Nanobody mutations against an Alloscardovia thiamine-binding protein domain

The starting design was a 118-residue nanobody (VHH) modelled against a largely helical face of a thiamine-binding protein domain-containing protein from Alloscardovia. All structures and binding outcomes here were computed, and none was measured.

Target sequence: MNNCSIAIQVLPMKVSDYIPDIDRVIYYLQDRFPDAQVTPFETVIEGEYDECMDALRQCALIASEHGSDDIIVNAKIAYGQILTSEEKTSKFMK

Starting nanobody: QVQLVESGGGLVQPGGSLRLSCAASGFTFSEAFFNWYRQVPGQGLEWVTSITIKGYTDYADSVKGRFTVSRDNPKSTVSLQMNSLKPEDTGVYYCMAWVYEGDYEKHWGQGTQVTVSS

The predicted pose of the binder on its target:
Amino acid sequence: MNNCSIAIQVLPMKVSDYIPDIDRVIYYLQDRFPDAQVTPFETVIEGEYDECMDALRQCALIASEHGSDDIIVNAKIAYGQILTSEEKTSKFMK
Amino acid sequence: QVQLVESGGGLVQPGGSLRLSCAASGFTFSEAFFNWYRQVPGQGLEWVTSITIKGYTDYADSVKGRFTVSRDNPKSTVSLQMNSLKPEDTGVYYCMAWVYEGDYEKHWGQGTQVTVSS
């Protein structure tokens, strides 16, 4: 039962070529959460709370592995009886 | 050119242990990150564990505390130590690498069978 959703945005600071850092995070999230939703601003994962929080913990570490060592992670966390990303957005898609 | 070869699978009784190995060649091992997946018959692929470029690890809840992933950069090998095996761990285990070749590209091994049965 999915009781957690996290929208995650990773901001590698002080590097000019940050795309590989962001890509590593996105691929990690997609590997662990096959239904992850990638947008231009953030990646949304859904799952059990402890699993989602474990993944959030990894995002900064993964982003730093290629050269960036100043990482900001923005996260919006929903917990409990939540709507899926599709359920939250479907009424606006016409 | 890029090659991942899994080994170490086999038949084991419940509660037993196995150590899987993934031998890598054809790319700069120290710049790649790896996953283990498993395929249980009649079900899709299940993510088991990840190991990052610098060796940070993460595990599916179903294996946490029983499985340990590691990498040996000098030997170009990723290993999966599997302890306290259960029948539900039965499946084909695949090593997968994200390799940077101007962009990240996914590469799979052929898999190794693990069977946990009395």

Residues are numbered sequentially along each chain, not by an antibody scheme. CDR1 and CDR3 lay against target P20, R24, Y27 and D31, while CDR2 covered target Y28, Q58, L61, I62 and E65. Framework residues also reached the target, including Y37 and W47 beside its D31. Every mutation was made in the nanobody and compared with the reference, meaning the best design up to that point.

Mutant 1. Y56E put a negative charge in place of a CDR2 tyrosine that rested on target L61. Computed binding went down, and the reference was kept. The mutant had no reliable pose, so its contacts could not be read. Glutamate may have covered the leucine less well in this version of the loop.

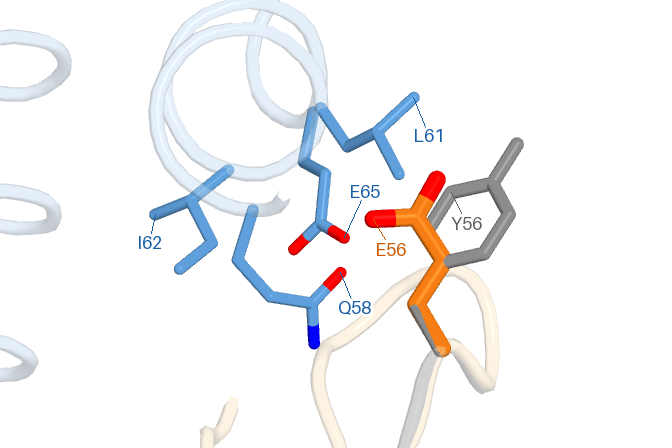
Y56E overlaid on the reference pose near target Q58, L61, I62 and E65, with the old side chain in gray, the new one in orange and target residues in blue. In every panel, a dashed line is a polar contact in that particular model; the discussion ignores those that don't recur across predictions.

Mutant 2. Y104D replaced a CDR3 tyrosine that hydrogen-bonded to target R24 and lay against both R24 and Y27. It scored far below the reference and was dropped. No convincing placement emerged. Aspartate could in principle pair with arginine, but that probably did not make up for losing a broad aromatic surface.

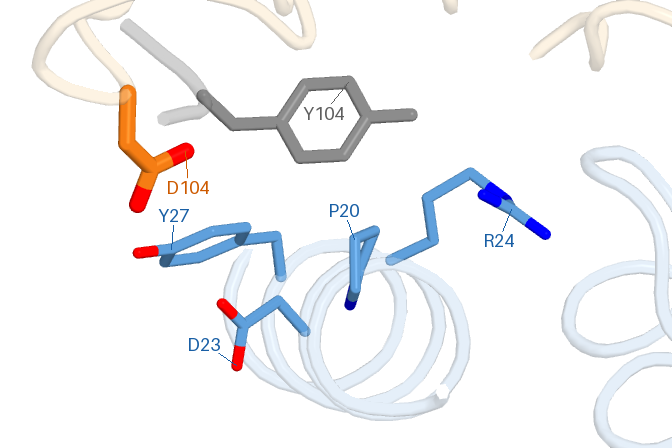
Y104D overlaid on the reference pose near target P20, D23, R24 and Y27.

Mutant 3. Y100T shortened the CDR3 residue that leaned on target P20. The mutation was expected to hurt badly and was not kept. The complex could not be modelled with confidence. Aromatic rings stack well on proline, and threonine was probably too short to supply that contact.

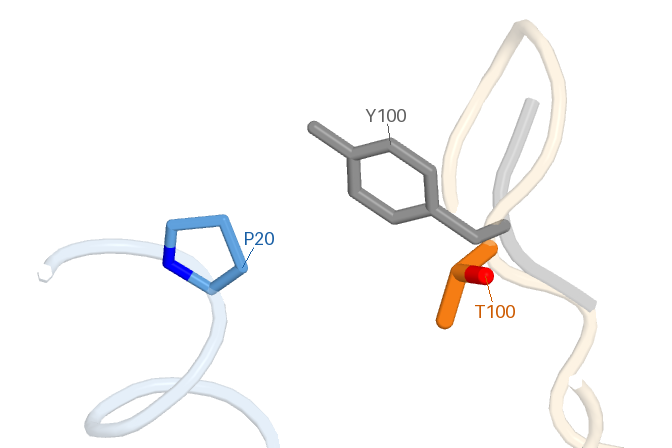
Y100T overlaid on the reference pose beside target P20.

Mutant 4. Y59R changed a CDR2 residue whose backbone hydrogen-bonded to target R32. Computed binding held about level, and the reference stayed. The arginine only grazed R32, and nanobody K64 no longer sat close to that like charge. The tyrosine side chain seemed to contribute little to the interface.

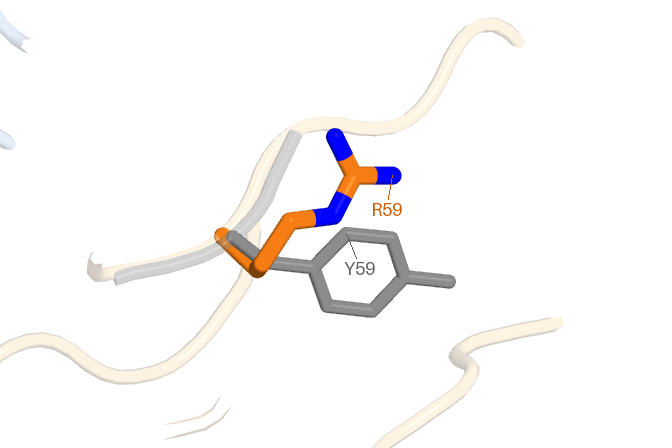
Y59R, with no target residue near enough to be drawn.

Mutant 5. N35D turned an amide into an acid at a CDR1 position that touched and hydrogen-bonded to target D31. By the score it was far inferior, and it was discarded. Its pose was uncertain. The swap likely removed a hydrogen-bond donor and set one negative charge against another.

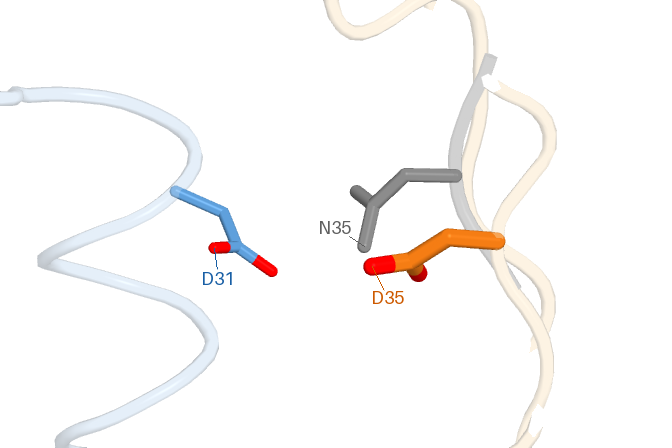
N35D beside target D31.

Mutant 6. T52H enlarged a CDR2 residue that contacted target I62 and E65 and hydrogen-bonded to the latter. It scored about even with the reference, which was retained. The histidine lay on target Y28 and I62 and gave up E65, which gained contacts from nanobody Y56 and the K54 backbone. Nanobody S50 left Y28, and Y59 lost its bond to target R32. Gains and losses apparently cancelled.

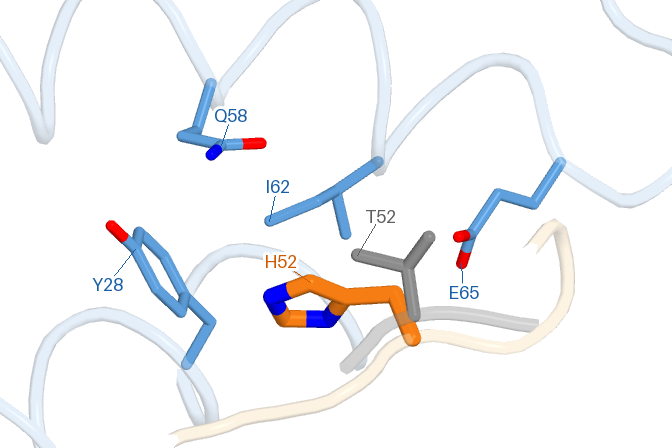
T52H among target Y28, Q58, I62 and E65.

Mutant 7. W98L removed a CDR3 tryptophan that lay against target Y27 and D31 and hydrogen-bonded to D31. The mutant scored below the reference and was set aside. It gave no dependable pose. Leucine lacks the indole NH and the flat ring, and either loss may have mattered.

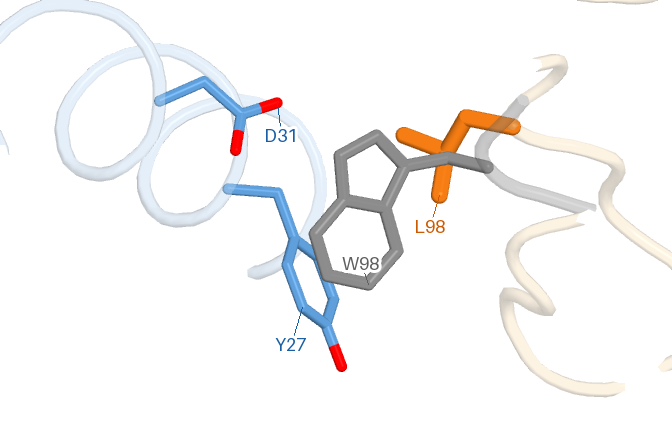
W98L beside target Y27 and D31.

Mutant 8. I53L moved the branch point of a CDR2 side chain that touched target E65, where the backbone also made a hydrogen bond. Computed binding went up, and this mutant became the reference. Leucine kept both interactions and also reached target R24, while the backbone of nanobody K54 gained a bond to E65. Branching farther from the backbone probably let it span the gap between the two helices.

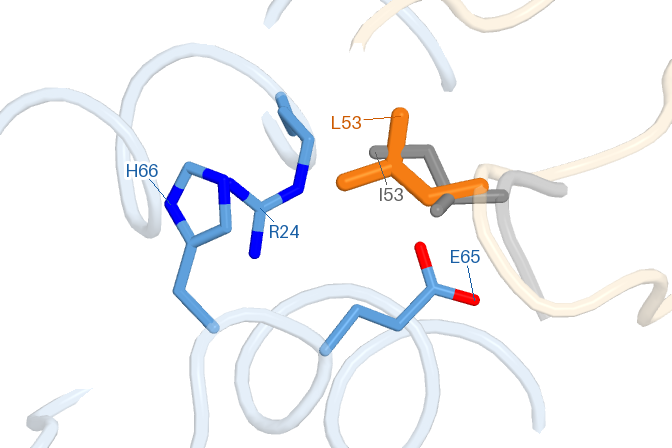
I53L near target R24, E65 and H66.

Mutant 9. W98F put a smaller aromatic in place of the tryptophan, which in the new reference rested on target Y27 and hydrogen-bonded to D31. Computed binding fell sharply, so tryptophan stayed. The pose was unreliable. Neither phenylalanine nor leucine can donate a side-chain hydrogen bond, which suggested that the bond to D31 mattered, although tryptophan's size may also have counted.

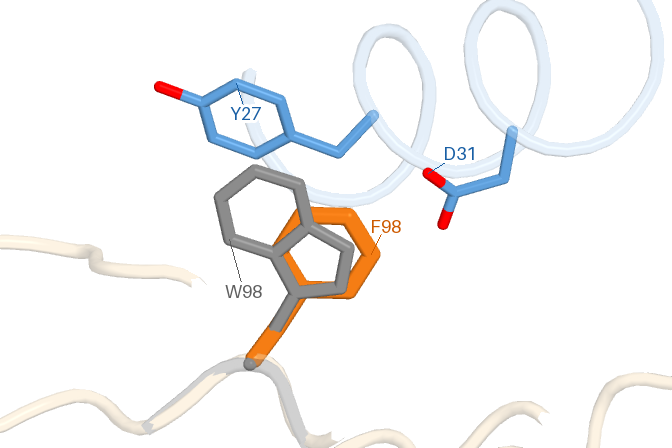
W98F overlaid on the reference pose beside target Y27 and D31.

Mutant 10. Y56F took the hydroxyl off the tyrosine lying on target L61. The score was essentially unchanged, and the mutation was not adopted. Phenylalanine made the same contact, while nanobody D61 lost touch with target E51. The hydroxyl appeared dispensable.

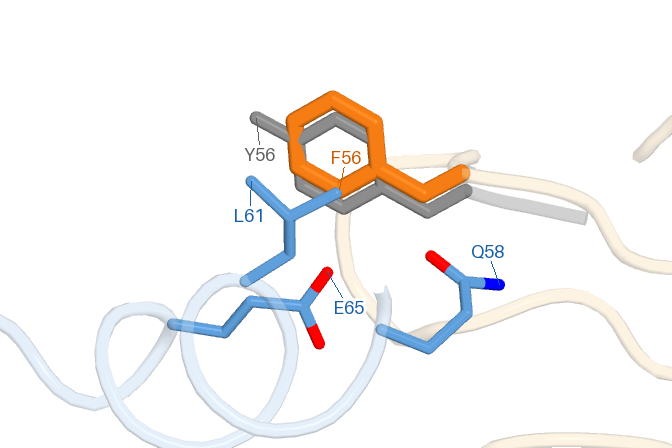
Y56F near target Q58, L61 and E65.

Mutant 11. L53H placed a polar ring where leucine touched target R24 and E65 and bonded to E65 through its backbone. It was far inferior by the score, and leucine was retained. No pose could be trusted. The rigid imidazole may have fitted poorly against the aliphatic stems of those two side chains.

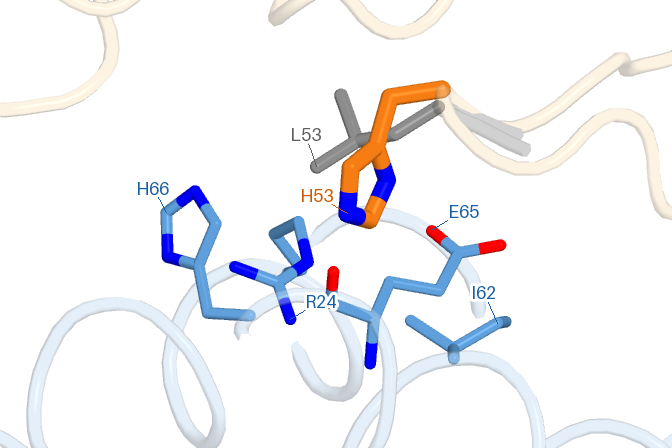
L53H overlaid on the reference pose near target R24, I62, E65 and H66.

Mutant 12. Y56L exchanged the ring on target L61 for a branched aliphatic group. The mutant scored above the reference and replaced it. Leucine still touched L61, and nanobody D58 came to rest against target R32. Nanobody Y37 lost its bond to the target's D31 backbone, S50 left Y28, and T52 no longer lay against E65. The contacts did not clearly explain the gain, though a smaller residue may have let the loop settle differently.

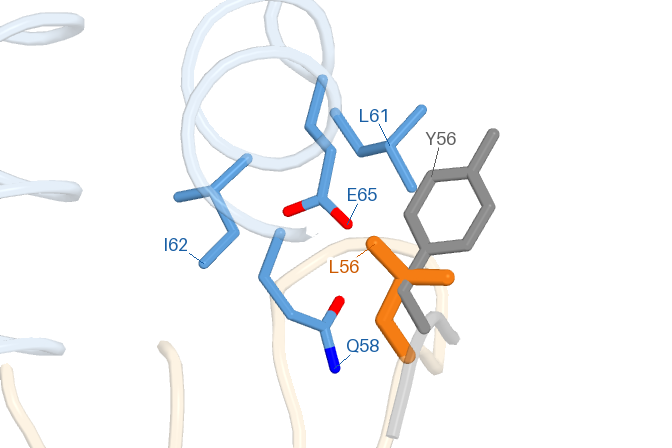
Y56L near target Q58, L61, I62 and E65.

Mutant 13. D58G deleted a CDR2 side chain that hydrogen-bonded to target Y28, touched and formed a salt bridge with R32, and sat near the like charge of D54. This was expected to help, and it was carried forward alongside I53L and Y56L. Glycine hardly contacted Y28 or R32, but nanobody S50 and T52 settled onto Y28, and the K54 backbone bonded to target E65 again. Relief from repulsion and a closer fit of the loop plausibly outweighed the lost polar bonds.

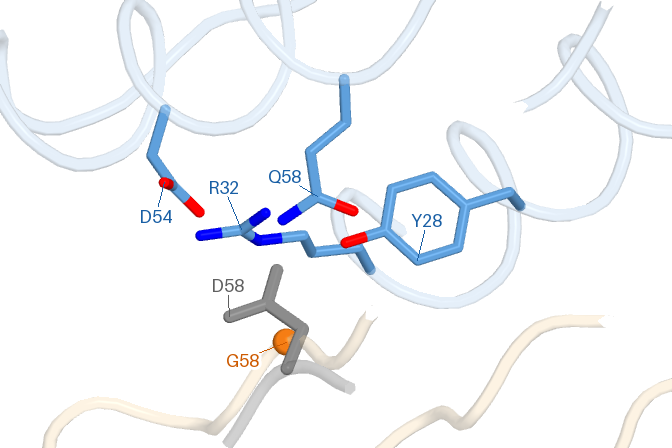
D58G near target Y28, R32, D54 and Q58.

Mutant 14. F33M substituted a flexible chain for the CDR1 ring that lay against target R24 and Y27. It was neither superior nor inferior by the score, and the reference stood. Methionine held on to R24 but not Y27, suggesting that hydrophobic cover of the arginine was enough here.

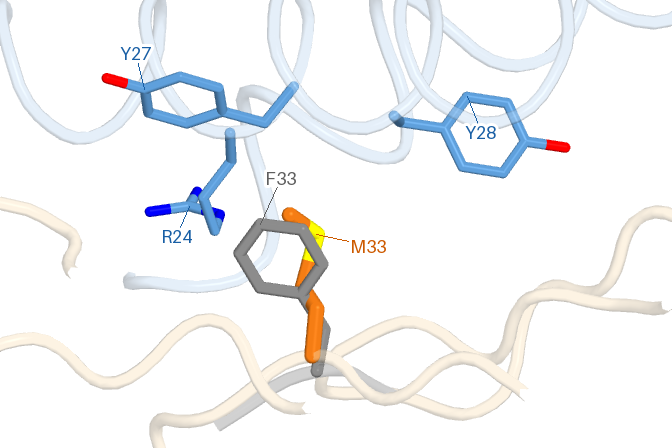
F33M near target R24, Y27 and Y28.

Mutant 15. L56E put glutamate in place of the leucine on target L61. Computed binding stayed about the same, and leucine remained. The glutamate formed a salt bridge with target R57, hydrogen-bonded to Q58 and touched both Q58 and L61, while nanobody D61 lost contact with target E51. The same residue had been unfavorable in mutant 1. Removal of the nearby acid, nanobody D58, may have made the difference, but position 53 had also changed in between.

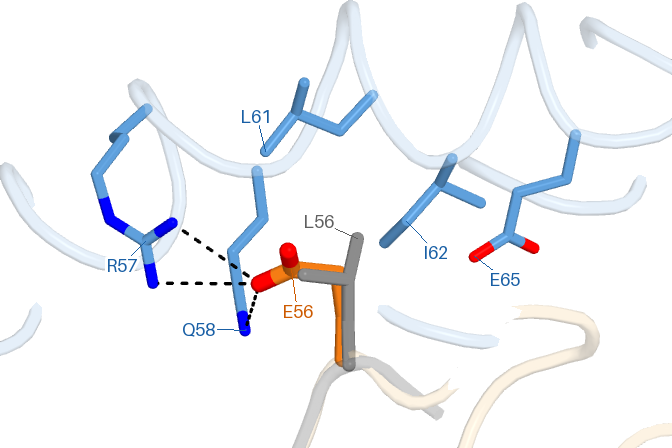
L56E among target R57, Q58, L61, I62 and E65.

Mutant 16. L53A cut back to a methyl group the side chain that spanned target R24 and E65. It scored below the reference and was not kept. Alanine retained only the backbone bond to E65. Nanobody K54 lost its own bond to that residue, and F33 came away from target Y27. Leucine's reach evidently added something that the backbone could not.

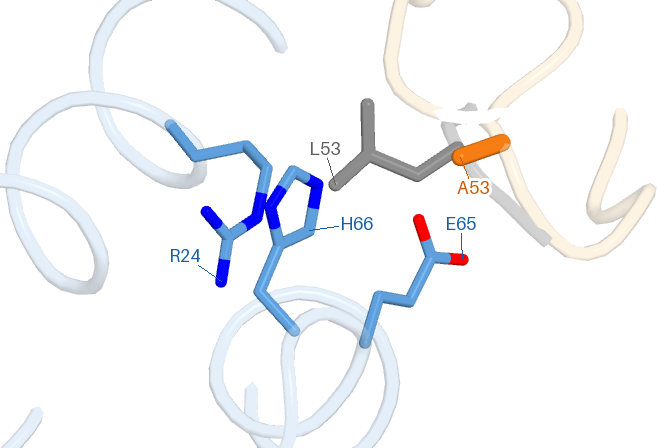
L53A near target R24, E65 and H66.

Mutant 17. N35I made the CDR1 residue that touched and hydrogen-bonded to target D31 hydrophobic. Computed binding dropped steeply, leaving the reference in place. Isoleucine scarcely met D31. Nanobody K106 gained a salt bridge to it and Y59 a backbone bond to target R32, but F33 left target Y27, and S50 and T52 left Y28. Together with N35D, this suggested that the position needed a donor for D31.

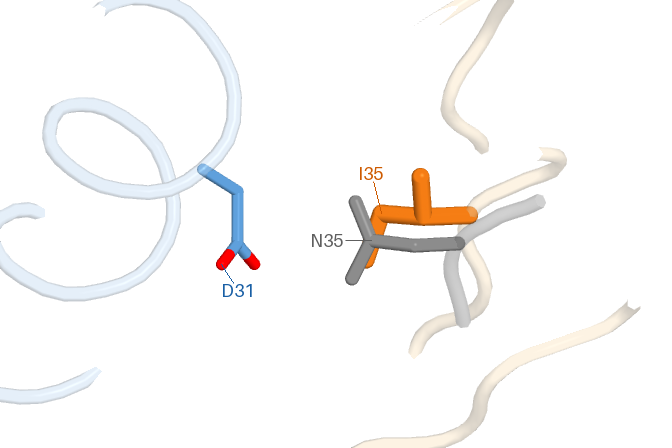
N35I beside target D31.

The best design overall was mutant 13, carrying I53L/Y56L/D58G, all in CDR2. It scored far above the starting design, and its interface was predicted with confidence.

Final nanobody: QVQLVESGGGLVQPGGSLRLSCAASGFTFSEAFFNWYRQVPGQGLEWVTSITLKGLTGYADSVKGRFTVSRDNPKSTVSLQMNSLKPEDTGVYYCMAWVYEGDYEKHWGQGTQVTVSS

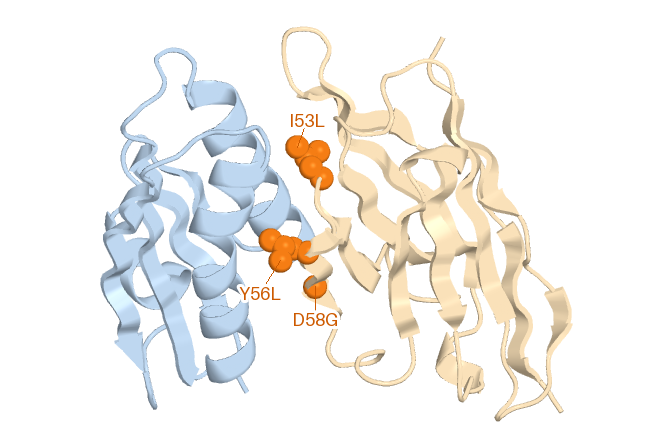
The whole final complex, with the target in pale blue, the nanobody in pale orange and the positions of I53L/Y56L/D58G as orange spheres.

The predictions favored hydrogen-bond donors around target D31, supplied by nanobody N35 and W98. Framework Y37 also bonded there, but was never mutated. They favored large aromatics over target P20, R24 and Y27, where shrinking nanobody Y100 to threonine or Y104 to aspartate was very costly. Nanobody position 33 was less demanding and accepted methionine.

In CDR2, computed binding was best with leucine at 53 to span target R24 and E65, and glycine at 58, where the aspartate had sat near target D54. Position 56, on target L61, preferred leucine to tyrosine, and glutamate matched leucine only in the final background. Positions 52 and 59 each tolerated the one substitution tried.

The changes to avoid, by these predictions, were an acid or a nonpolar residue facing target D31, smaller side chains at the CDR3 aromatics, and histidine or alanine at nanobody position 53. A salt bridge alone was no reason to keep a residue, since computed binding rose when nanobody D58 was removed.